The surface this binder covered was mostly a sheet of beta strands, where leucine, isoleucine and valine side chains lay among charged and polar ones. It belonged to a DUF6898 domain-containing protein from Alphaproteobacteria, of which the sequence here may be a single domain.

Target: MSMQSKNITLNEVLIEFRTIGKVTRVSAIDPITNTEVVTVGDTSRGRKELARVAEQKLRYVLSRNIDKISG

The binder was a nanobody of 123 residues, numbered sequentially rather than by an antibody scheme.

Starting design: QVQLQESGGGLVQAGSSLRLACAATGSVFSISRMGWYRQAPGKQRGMVAIIFSDGSTYYADSVKGRFTISRDNAKNTVYLQMNSLKPEDTATYYCHAPAYPRDVASAEYDKYWGQGTQVTVSS

Here is the predicted structure of the unmutated complex.
Amino acid sequence: MSMQSKNITLNEVLIEFRTIGKVTRVSAIDPITNTEVVTVGDTSRGRKELARVAEQKLRYVLSRNIDKISG
Amino acid sequence: QVQLQESGGGLVQAGSSLRLACAATGSVFSISRMGWYRQAPGKQRGMVAIIFSDGSTYYADSVKGRFTISRDNAKNTVYLQMNSLKPEDTATYYCHAPAYPRDVASAEYDKYWGQGTQVTVSS
Repeated sequence: MSMQSKNITLNEVLIEFRTIGKVTRVSAIDPITNTEVVTVGDTSRGRKELARVAEQKLRYVLSRNIDKISG
Repeated sequence: QVQLQESGGGLVQAGSSLRLACAATGSVFSISRMGWYRQAPGKQRGMVAIIFSDGSTYYADSVKGRFTISRDNAKNTVYLQMNSLKPEDTATYYCHAPAYPRDVASAEYDKYWGQGTQVTVSS
């Protein structure tokens, strides 16, 4: 089984893909805070869309952590 | 369940080299990537280097060209070769490995950290 993952840095965000059957697990990591979120999506959606969803979740989680600290 | 054990830290003079090792035991088949992080007193823990399952690497800008991360999959061990050490590299260095279910694409994962190994670089 070949490794299909690519590391994509968007505003210091790392993206790792792992495809298992018809679904792909996507990890989005902020290396500064070591915050990681994981999403699972249909592999047919393509890497660009899968990465977008994971990054969106990461940005949401990071914004909530800031709000908790400042609140 | 994964256990991570760091070794190789110490007190050295600036310009010296050290090699850290992190051995993983337990459910090691669930580990995808491994990395080194460091924390100096009064600072947040920061990424130093990550090695992915495909062998690709990512480094913090502050260590590029001086540090090299590598992995021995047969021993489930990750190394950090640290050359040209500077006083600002002084920190506790932690090994990190997230673990995921092997046969199921799941959003669930566990985070594993070693106990840390101290690196002190005197000027």

Every structure and effect on binding below was computed, and none was measured. At each step, a script made substitutions in the best design so far, the incumbent.

The first step combined Y58M, Y100H and V104L. In the binder's CDR2, Tyr58 had rested on the target's Leu14 and Pro31. In CDR3, Tyr100 had lain against target Arg25 and hydrogen-bonded to Ser27 and Glu36, while Val104 grazed Ile20. The variant likely ranked below the incumbent as a binder. It had no reliable pose, leaving the cause open.

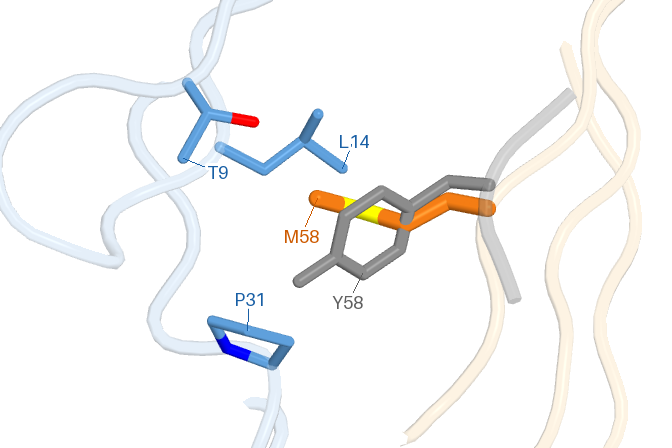
Y58M near target Leu14 and Pro31, with the old side chain gray, the new one orange and target residues blue. Only one of the repeated predictions is pictured each time, with dashes for its possible hydrogen bonds; only those that persist from model to model count as bonds in the text.

Next came R33Y and S106V. Arg33, in CDR1, had formed salt bridges with the target's Glu16 and Glu36 and leaned on Ile29; Ser106, in CDR3, had skimmed Arg25, Val38 and Val40. The binder was predicted to hold on far more loosely than the incumbent. Its placement was uncertain, but removing a positive charge between two carboxylates was a plausible cause.

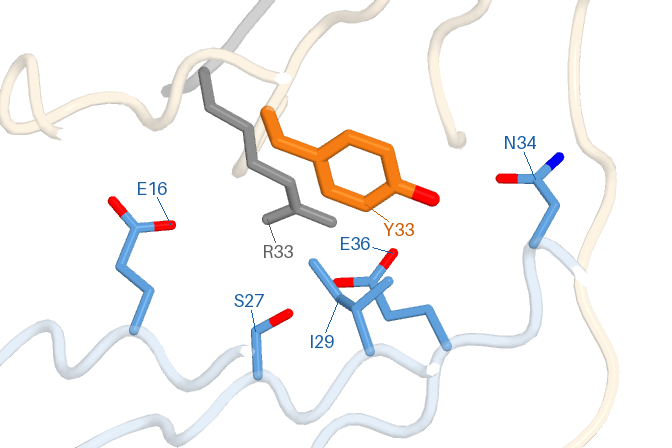
R33Y with target Glu16, Ile29 and Glu36.

F52Y, Y100N and A105V altered the CDR2 phenylalanine covering target Leu14 and Glu16, the tyrosine bonded to Ser27 and Glu36, and a CDR3 alanine touching Val23. The modelled grip loosened greatly. No trustworthy pose emerged, and the three effects could not be separated.

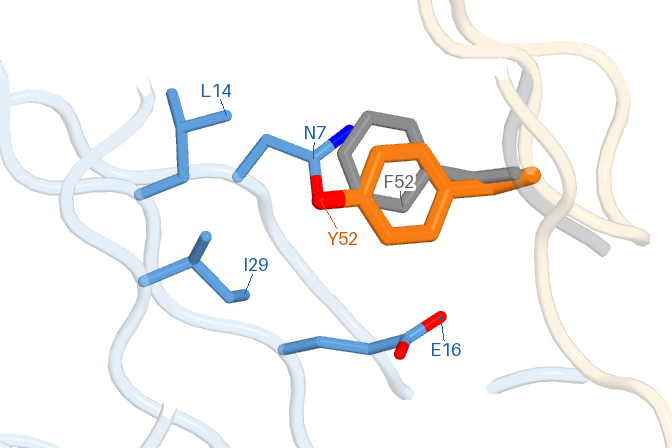
F52Y, laid onto the earlier design's pose, near target Leu14 and Glu16.

Y100W and Y109S replaced both CDR3 tyrosines that met target Glu36. Tyr109 had hydrogen-bonded to its backbone and packed against it and Val38. Predicted affinity turned out lower. The pose was unresolved, though losing both phenolic hydroxyls may have mattered.

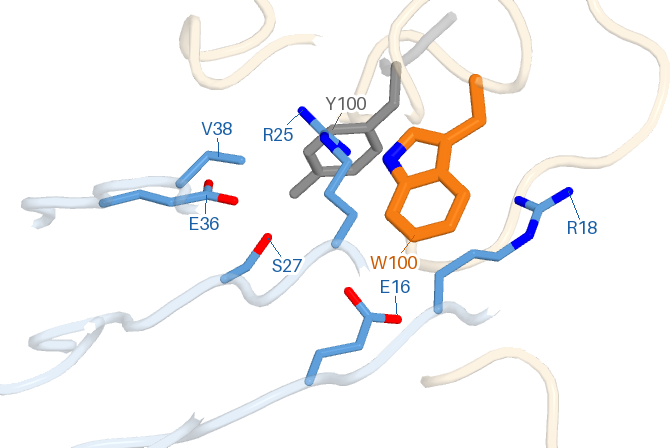
Y100W among target Arg25, Ser27 and Glu36.

Y100N, V104G and Y109R changed the same two tyrosines, along with the valine beside target Ile20. Owing to these substitutions, the computed complex weakened. It offered no dependable contacts to inspect, although trading two rings and a valine for polar or tiny residues could have cost packing.

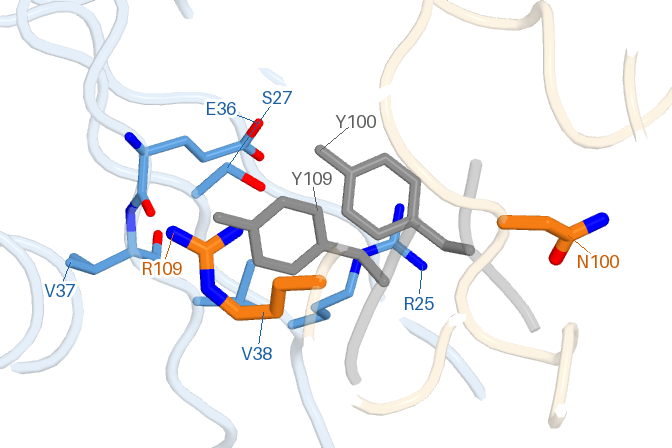
Y109R and Y100N, laid onto the earlier design's pose, near target Arg25, Ser27, Glu36 and Val38.

R102K and A107E both fell in CDR3, where Arg102 had brushed the target's Ile20 and Ala107 had sat on Val38. Taken together, they appeared to favor binding in the prediction, and the variant became the incumbent. Lys102 made no lasting contact, but Glu107 packed against Val38 and Thr39 and formed a salt bridge with the target's helical Lys57. Binder Ala105 also reached Val40. The new charge pair was the likeliest explanation, though it was not tested alone.

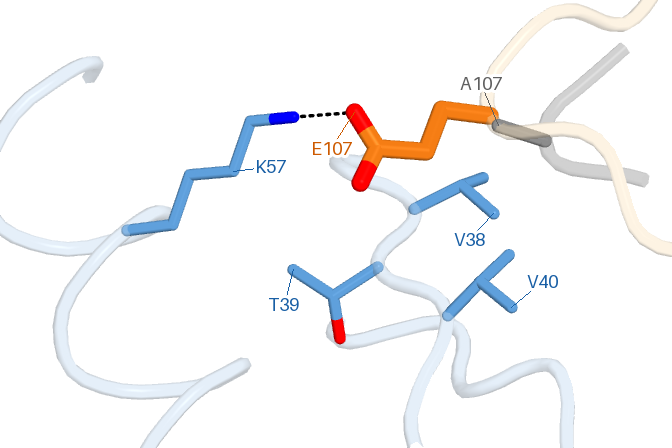
A107E with target Val38, Thr39, Val40 and Lys57.

K102D and E107T then replaced the uninvolved lysine and the glutamate paired with target Lys57. This binder likely ranked below the incumbent. Thr107 kept the packing on Val38 and Thr39 without the salt bridge, and Asp102 only grazed Ile20. Binder Val104 gained Ile20 and Val23, while Ala105 left Val23 and Val40. The result fitted a useful role for the bridge, although the loop's other contacts had changed too.

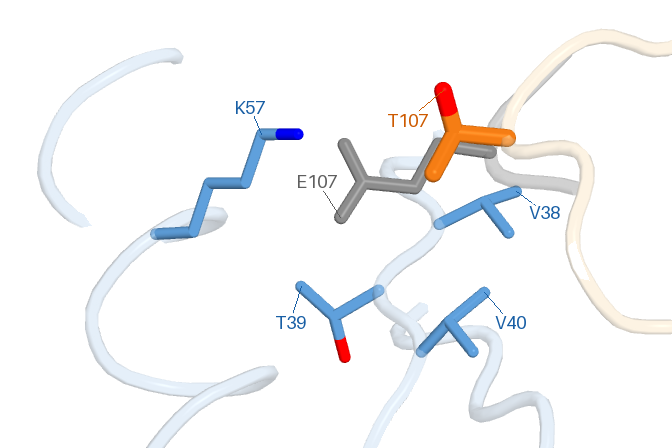
E107T with target Val38, Thr39 and Lys57.

Y100W was tried alone, replacing the tyrosine that touched target Arg25, Ser27 and Glu36. The binder was expected to hold on more loosely than the incumbent. Trp100 still lay against Arg25, but both hydrogen bonds vanished, as did the one from binder Tyr109 to the Glu36 backbone. The site seemed to need a well-placed hydroxyl as well as a ring.

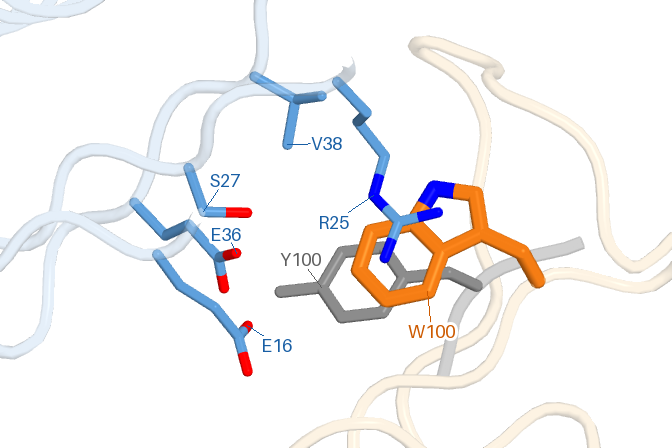
Y100W beside target Arg25, Ser27 and Glu36.

P98V changed a CDR3 proline in marginal contact with target Glu36. The predicted grip stayed about as it was, and the incumbent remained. Val98 was equally marginal. Elsewhere, binder Tyr100 packed onto Glu36 and Lys111 bonded to the Asn34 backbone, while Arg33 lost its packing and salt bridge with Glu16. Gains and losses may have cancelled.

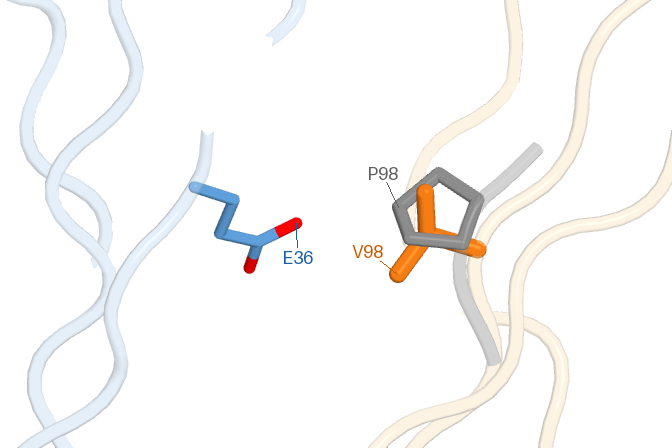
P98V next to target Glu36.

H96S, Y100W and S106I altered three CDR3 residues: a histidine just reaching target Asn34, the tyrosine bonded to Ser27 and Glu36, and the serine skimming Arg25, Val38 and Val40. Computed affinity came out lower. Ser96 and Ile106 touched little, and Trp100 packed on Arg25 and Val38 without hydrogen bonds. New contacts from binder Glu107 to Val40 apparently did not compensate, and the tryptophan could have accounted for the drop.

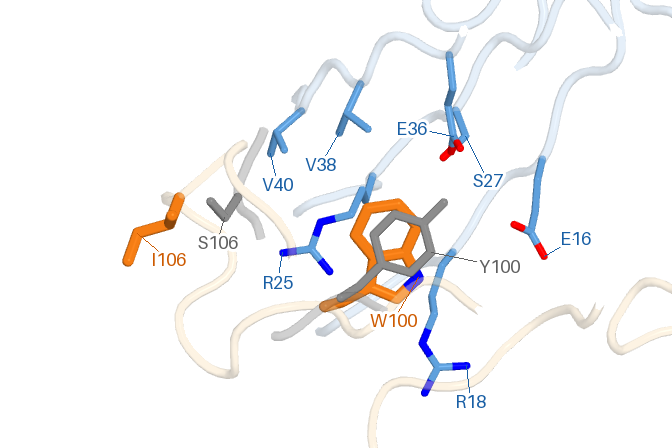
Y100W and S106I near target Arg25, Ser27, Glu36 and Val38.

Y58R and Y109W replaced the tyrosine on target Leu14 and Pro31 and the one on Glu36 and Val38. With these changes, the modelled complex weakened. Arg58 kept Leu14 and formed a salt bridge with Glu12, but left Pro31. Trp109 preserved the packing without the backbone hydrogen bond. Perhaps an exposed charge pair was poor payment for a ring lying over nonpolar surface, though either substitution could have been responsible.

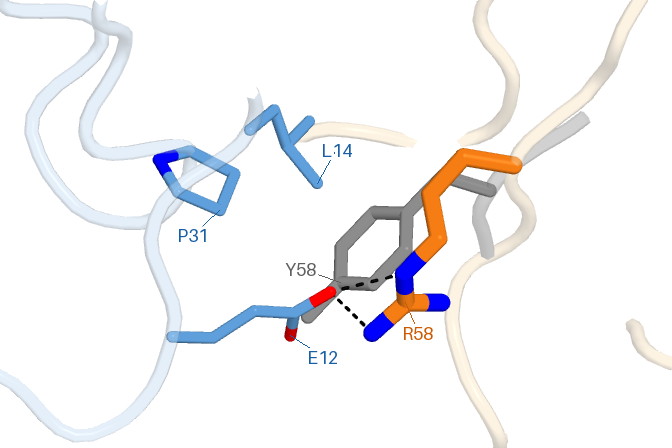
Y58R with target Glu12, Leu14 and Pro31.

I50L swapped a CDR2 residue at the fringe of target Leu14 for its isomer. On its own, it appeared neutral for predicted binding and was not kept. Leu50 stayed at the fringe. Binder Arg33 lost packing on Glu16 and framework Met47 left Pro31, suggesting that neither contact counted for much.

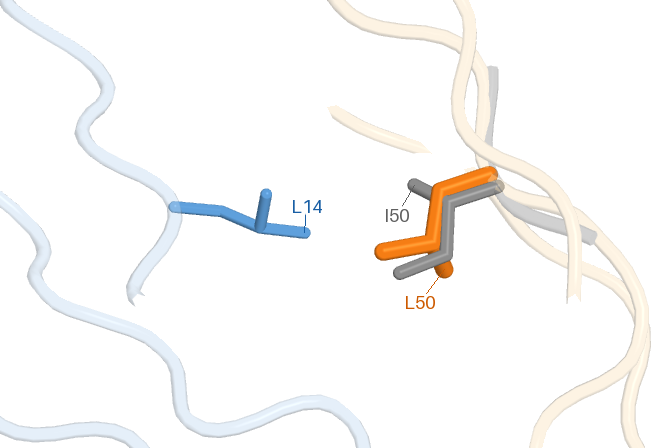
I50L beside target Leu14.

Y58D and Y100W changed the tyrosine covering target Leu14 and Pro31 and the one bonded to Ser27 and Glu36. The variant likely ranked far below the incumbent and had no credible pose. Since Y100W alone had cost less, the aspartate probably added harm, being short and negative beside a nonpolar patch and the target's Glu12.

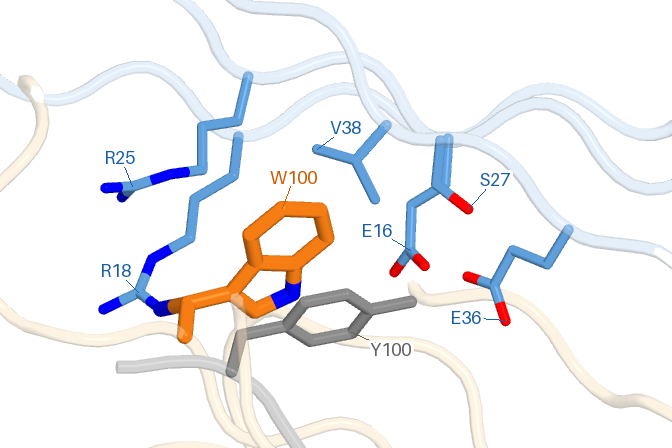
Y100W near target Arg25, Ser27 and Glu36.

Y58S, Y100K and Y109R replaced three tyrosines that together had spanned the target from Leu14 and Pro31 to Arg25, Glu36 and Val38. The binder was predicted to hold on much more loosely than the incumbent. It could not be placed with confidence, but so much lost aromatic surface offered a reasonable explanation.

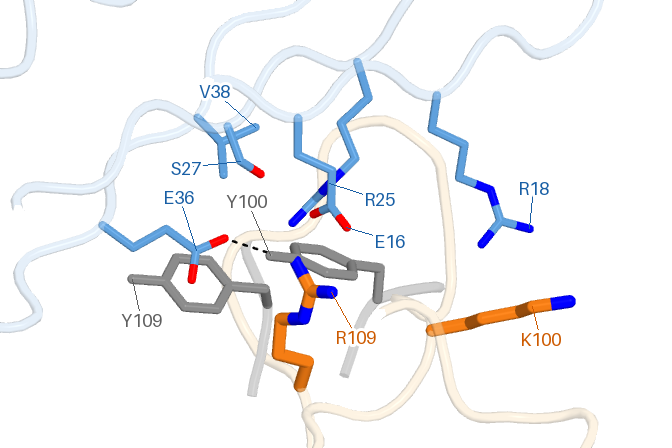
Y109R and Y100K near target Arg25, Glu36 and Val38.

A105L and S106G changed the alanine on target Val23 and Val40 and its lightly engaged neighbor. The computed grip loosened. Leu105 touched only Val23, and Gly106 skimmed Val38 and Val40. The branched leucine may have fitted poorly, or glycine may have made the loop too flexible.

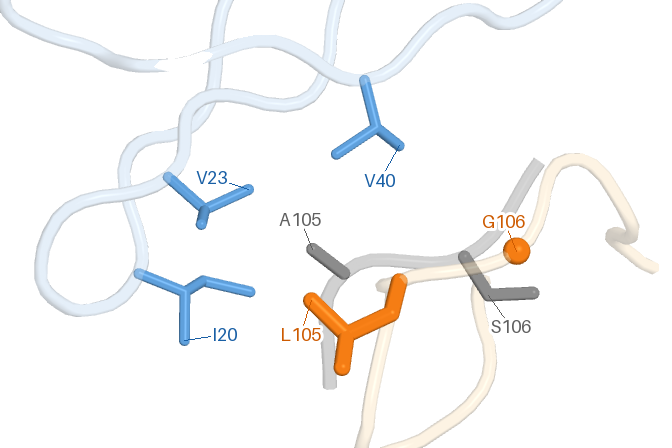
A105L and S106G with target Ile20, Val23 and Val40.

F52I and S106N replaced the ring over target Leu14 and Glu16 and the serine near Arg25, Val38 and Val40. Predicted affinity turned out lower. Ile52 left Leu14 and hardly met Glu16, Asn106 only brushed Arg25, and binder Ala105 lost both target valines. Binder Ser53 gained a backbone hydrogen bond to Glu16, and Val104 reached Arg18 and Ile20, but these apparently could not offset the lost packing.

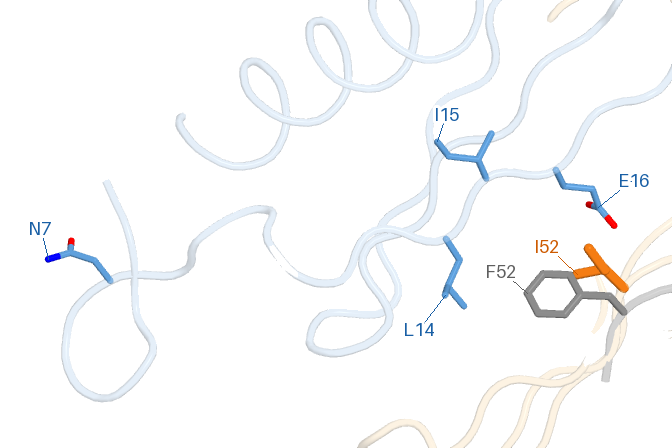
F52I near target Leu14 and Glu16.

A105Y, by itself, enlarged the alanine on target Val23 and Val40. Owing to this substitution, the modelled complex strengthened, and the variant became the incumbent. Tyr105 packed only on Val23, but binder Val104 settled on Ile20, Tyr100 packed on Glu36, and Glu107 bonded to the Val40 backbone. Met47 left Pro31. Leucine had touched Val23 too, so the benefit may have come from how the flat ring seated the surrounding loop.

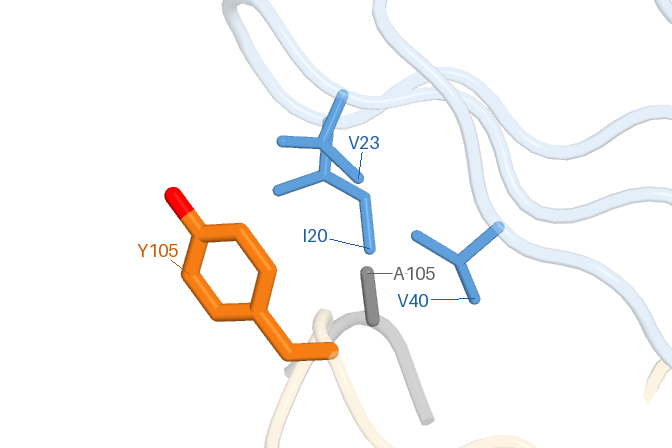
A105Y with target Ile20, Val23 and Val40.

S53M, V104P and Y109H changed a CDR2 serine grazing target Glu16, the valine now on Ile20 and Val23, and the tyrosine on Glu36 and Val38. As a group, they appeared to favor predicted binding and were kept. Met53 remained peripheral, Pro104 retained only Ile20, and His109 kept the packing without the backbone hydrogen bond. These contacts did not explain the gain. Proline may have stiffened the loop, but no substitution was isolated.

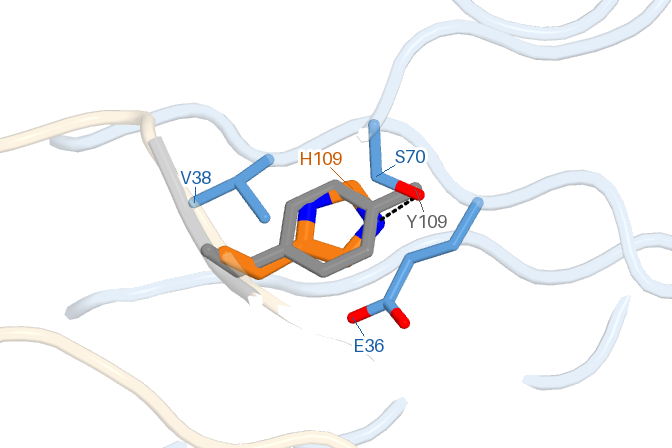
Y109H near target Glu36 and Val38.

That variant was the best overall, carrying S53M, R102K, V104P, A105Y, A107E and Y109H. It ranked far above the start in predicted binding, with a moderately confident interface.

Final design: QVQLQESGGGLVQAGSSLRLACAATGSVFSISRMGWYRQAPGKQRGMVAIIFMDGSTYYADSVKGRFTISRDNAKNTVYLQMNSLKPEDTATYYCHAPAYPKDPYSEEHDKYWGQGTQVTVSS

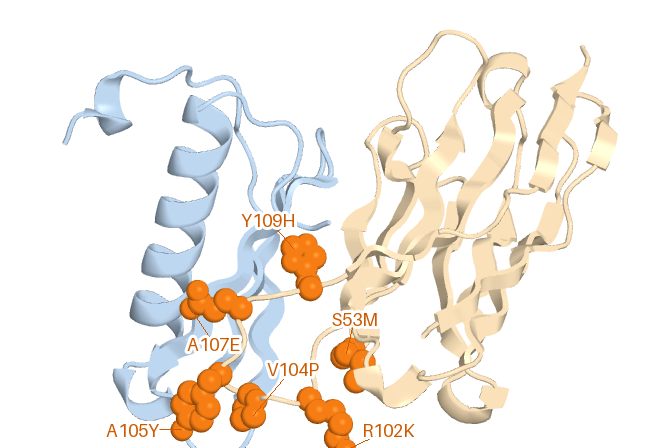
The final complex, with the target pale blue, the binder pale orange and side chains that differ from the start as orange spheres.

The predictions favored a binder that laid rings across this sheet and matched its charges. The clearest preference was for tyrosine at binder position 100, lying on target Arg25 and bonding to Ser27 and Glu36. Tyrosine also beat alanine at 105, over Val23. On evidence from combined substitutions, the target seemed to want arginine at 33 for Glu16 and Glu36, glutamate at 107 for Lys57, and the aromatic Phe52 and Tyr58 over Leu14 and its neighbors. At 109, either tyrosine or histidine could cover Glu36 and Val38, and at 104 proline was compatible with packing on Ile20. Binder Ser32 and Tyr37 kept their hydrogen bonds to Glu16 and Asn34 but were never varied.

The models argued against tryptophan at 100 and, less directly, against aspartate at 58, removing the charges at 33 or 107, or replacing several interface rings with polar side chains. Conservative changes at the peripheral positions 50 and 98 made little predicted difference.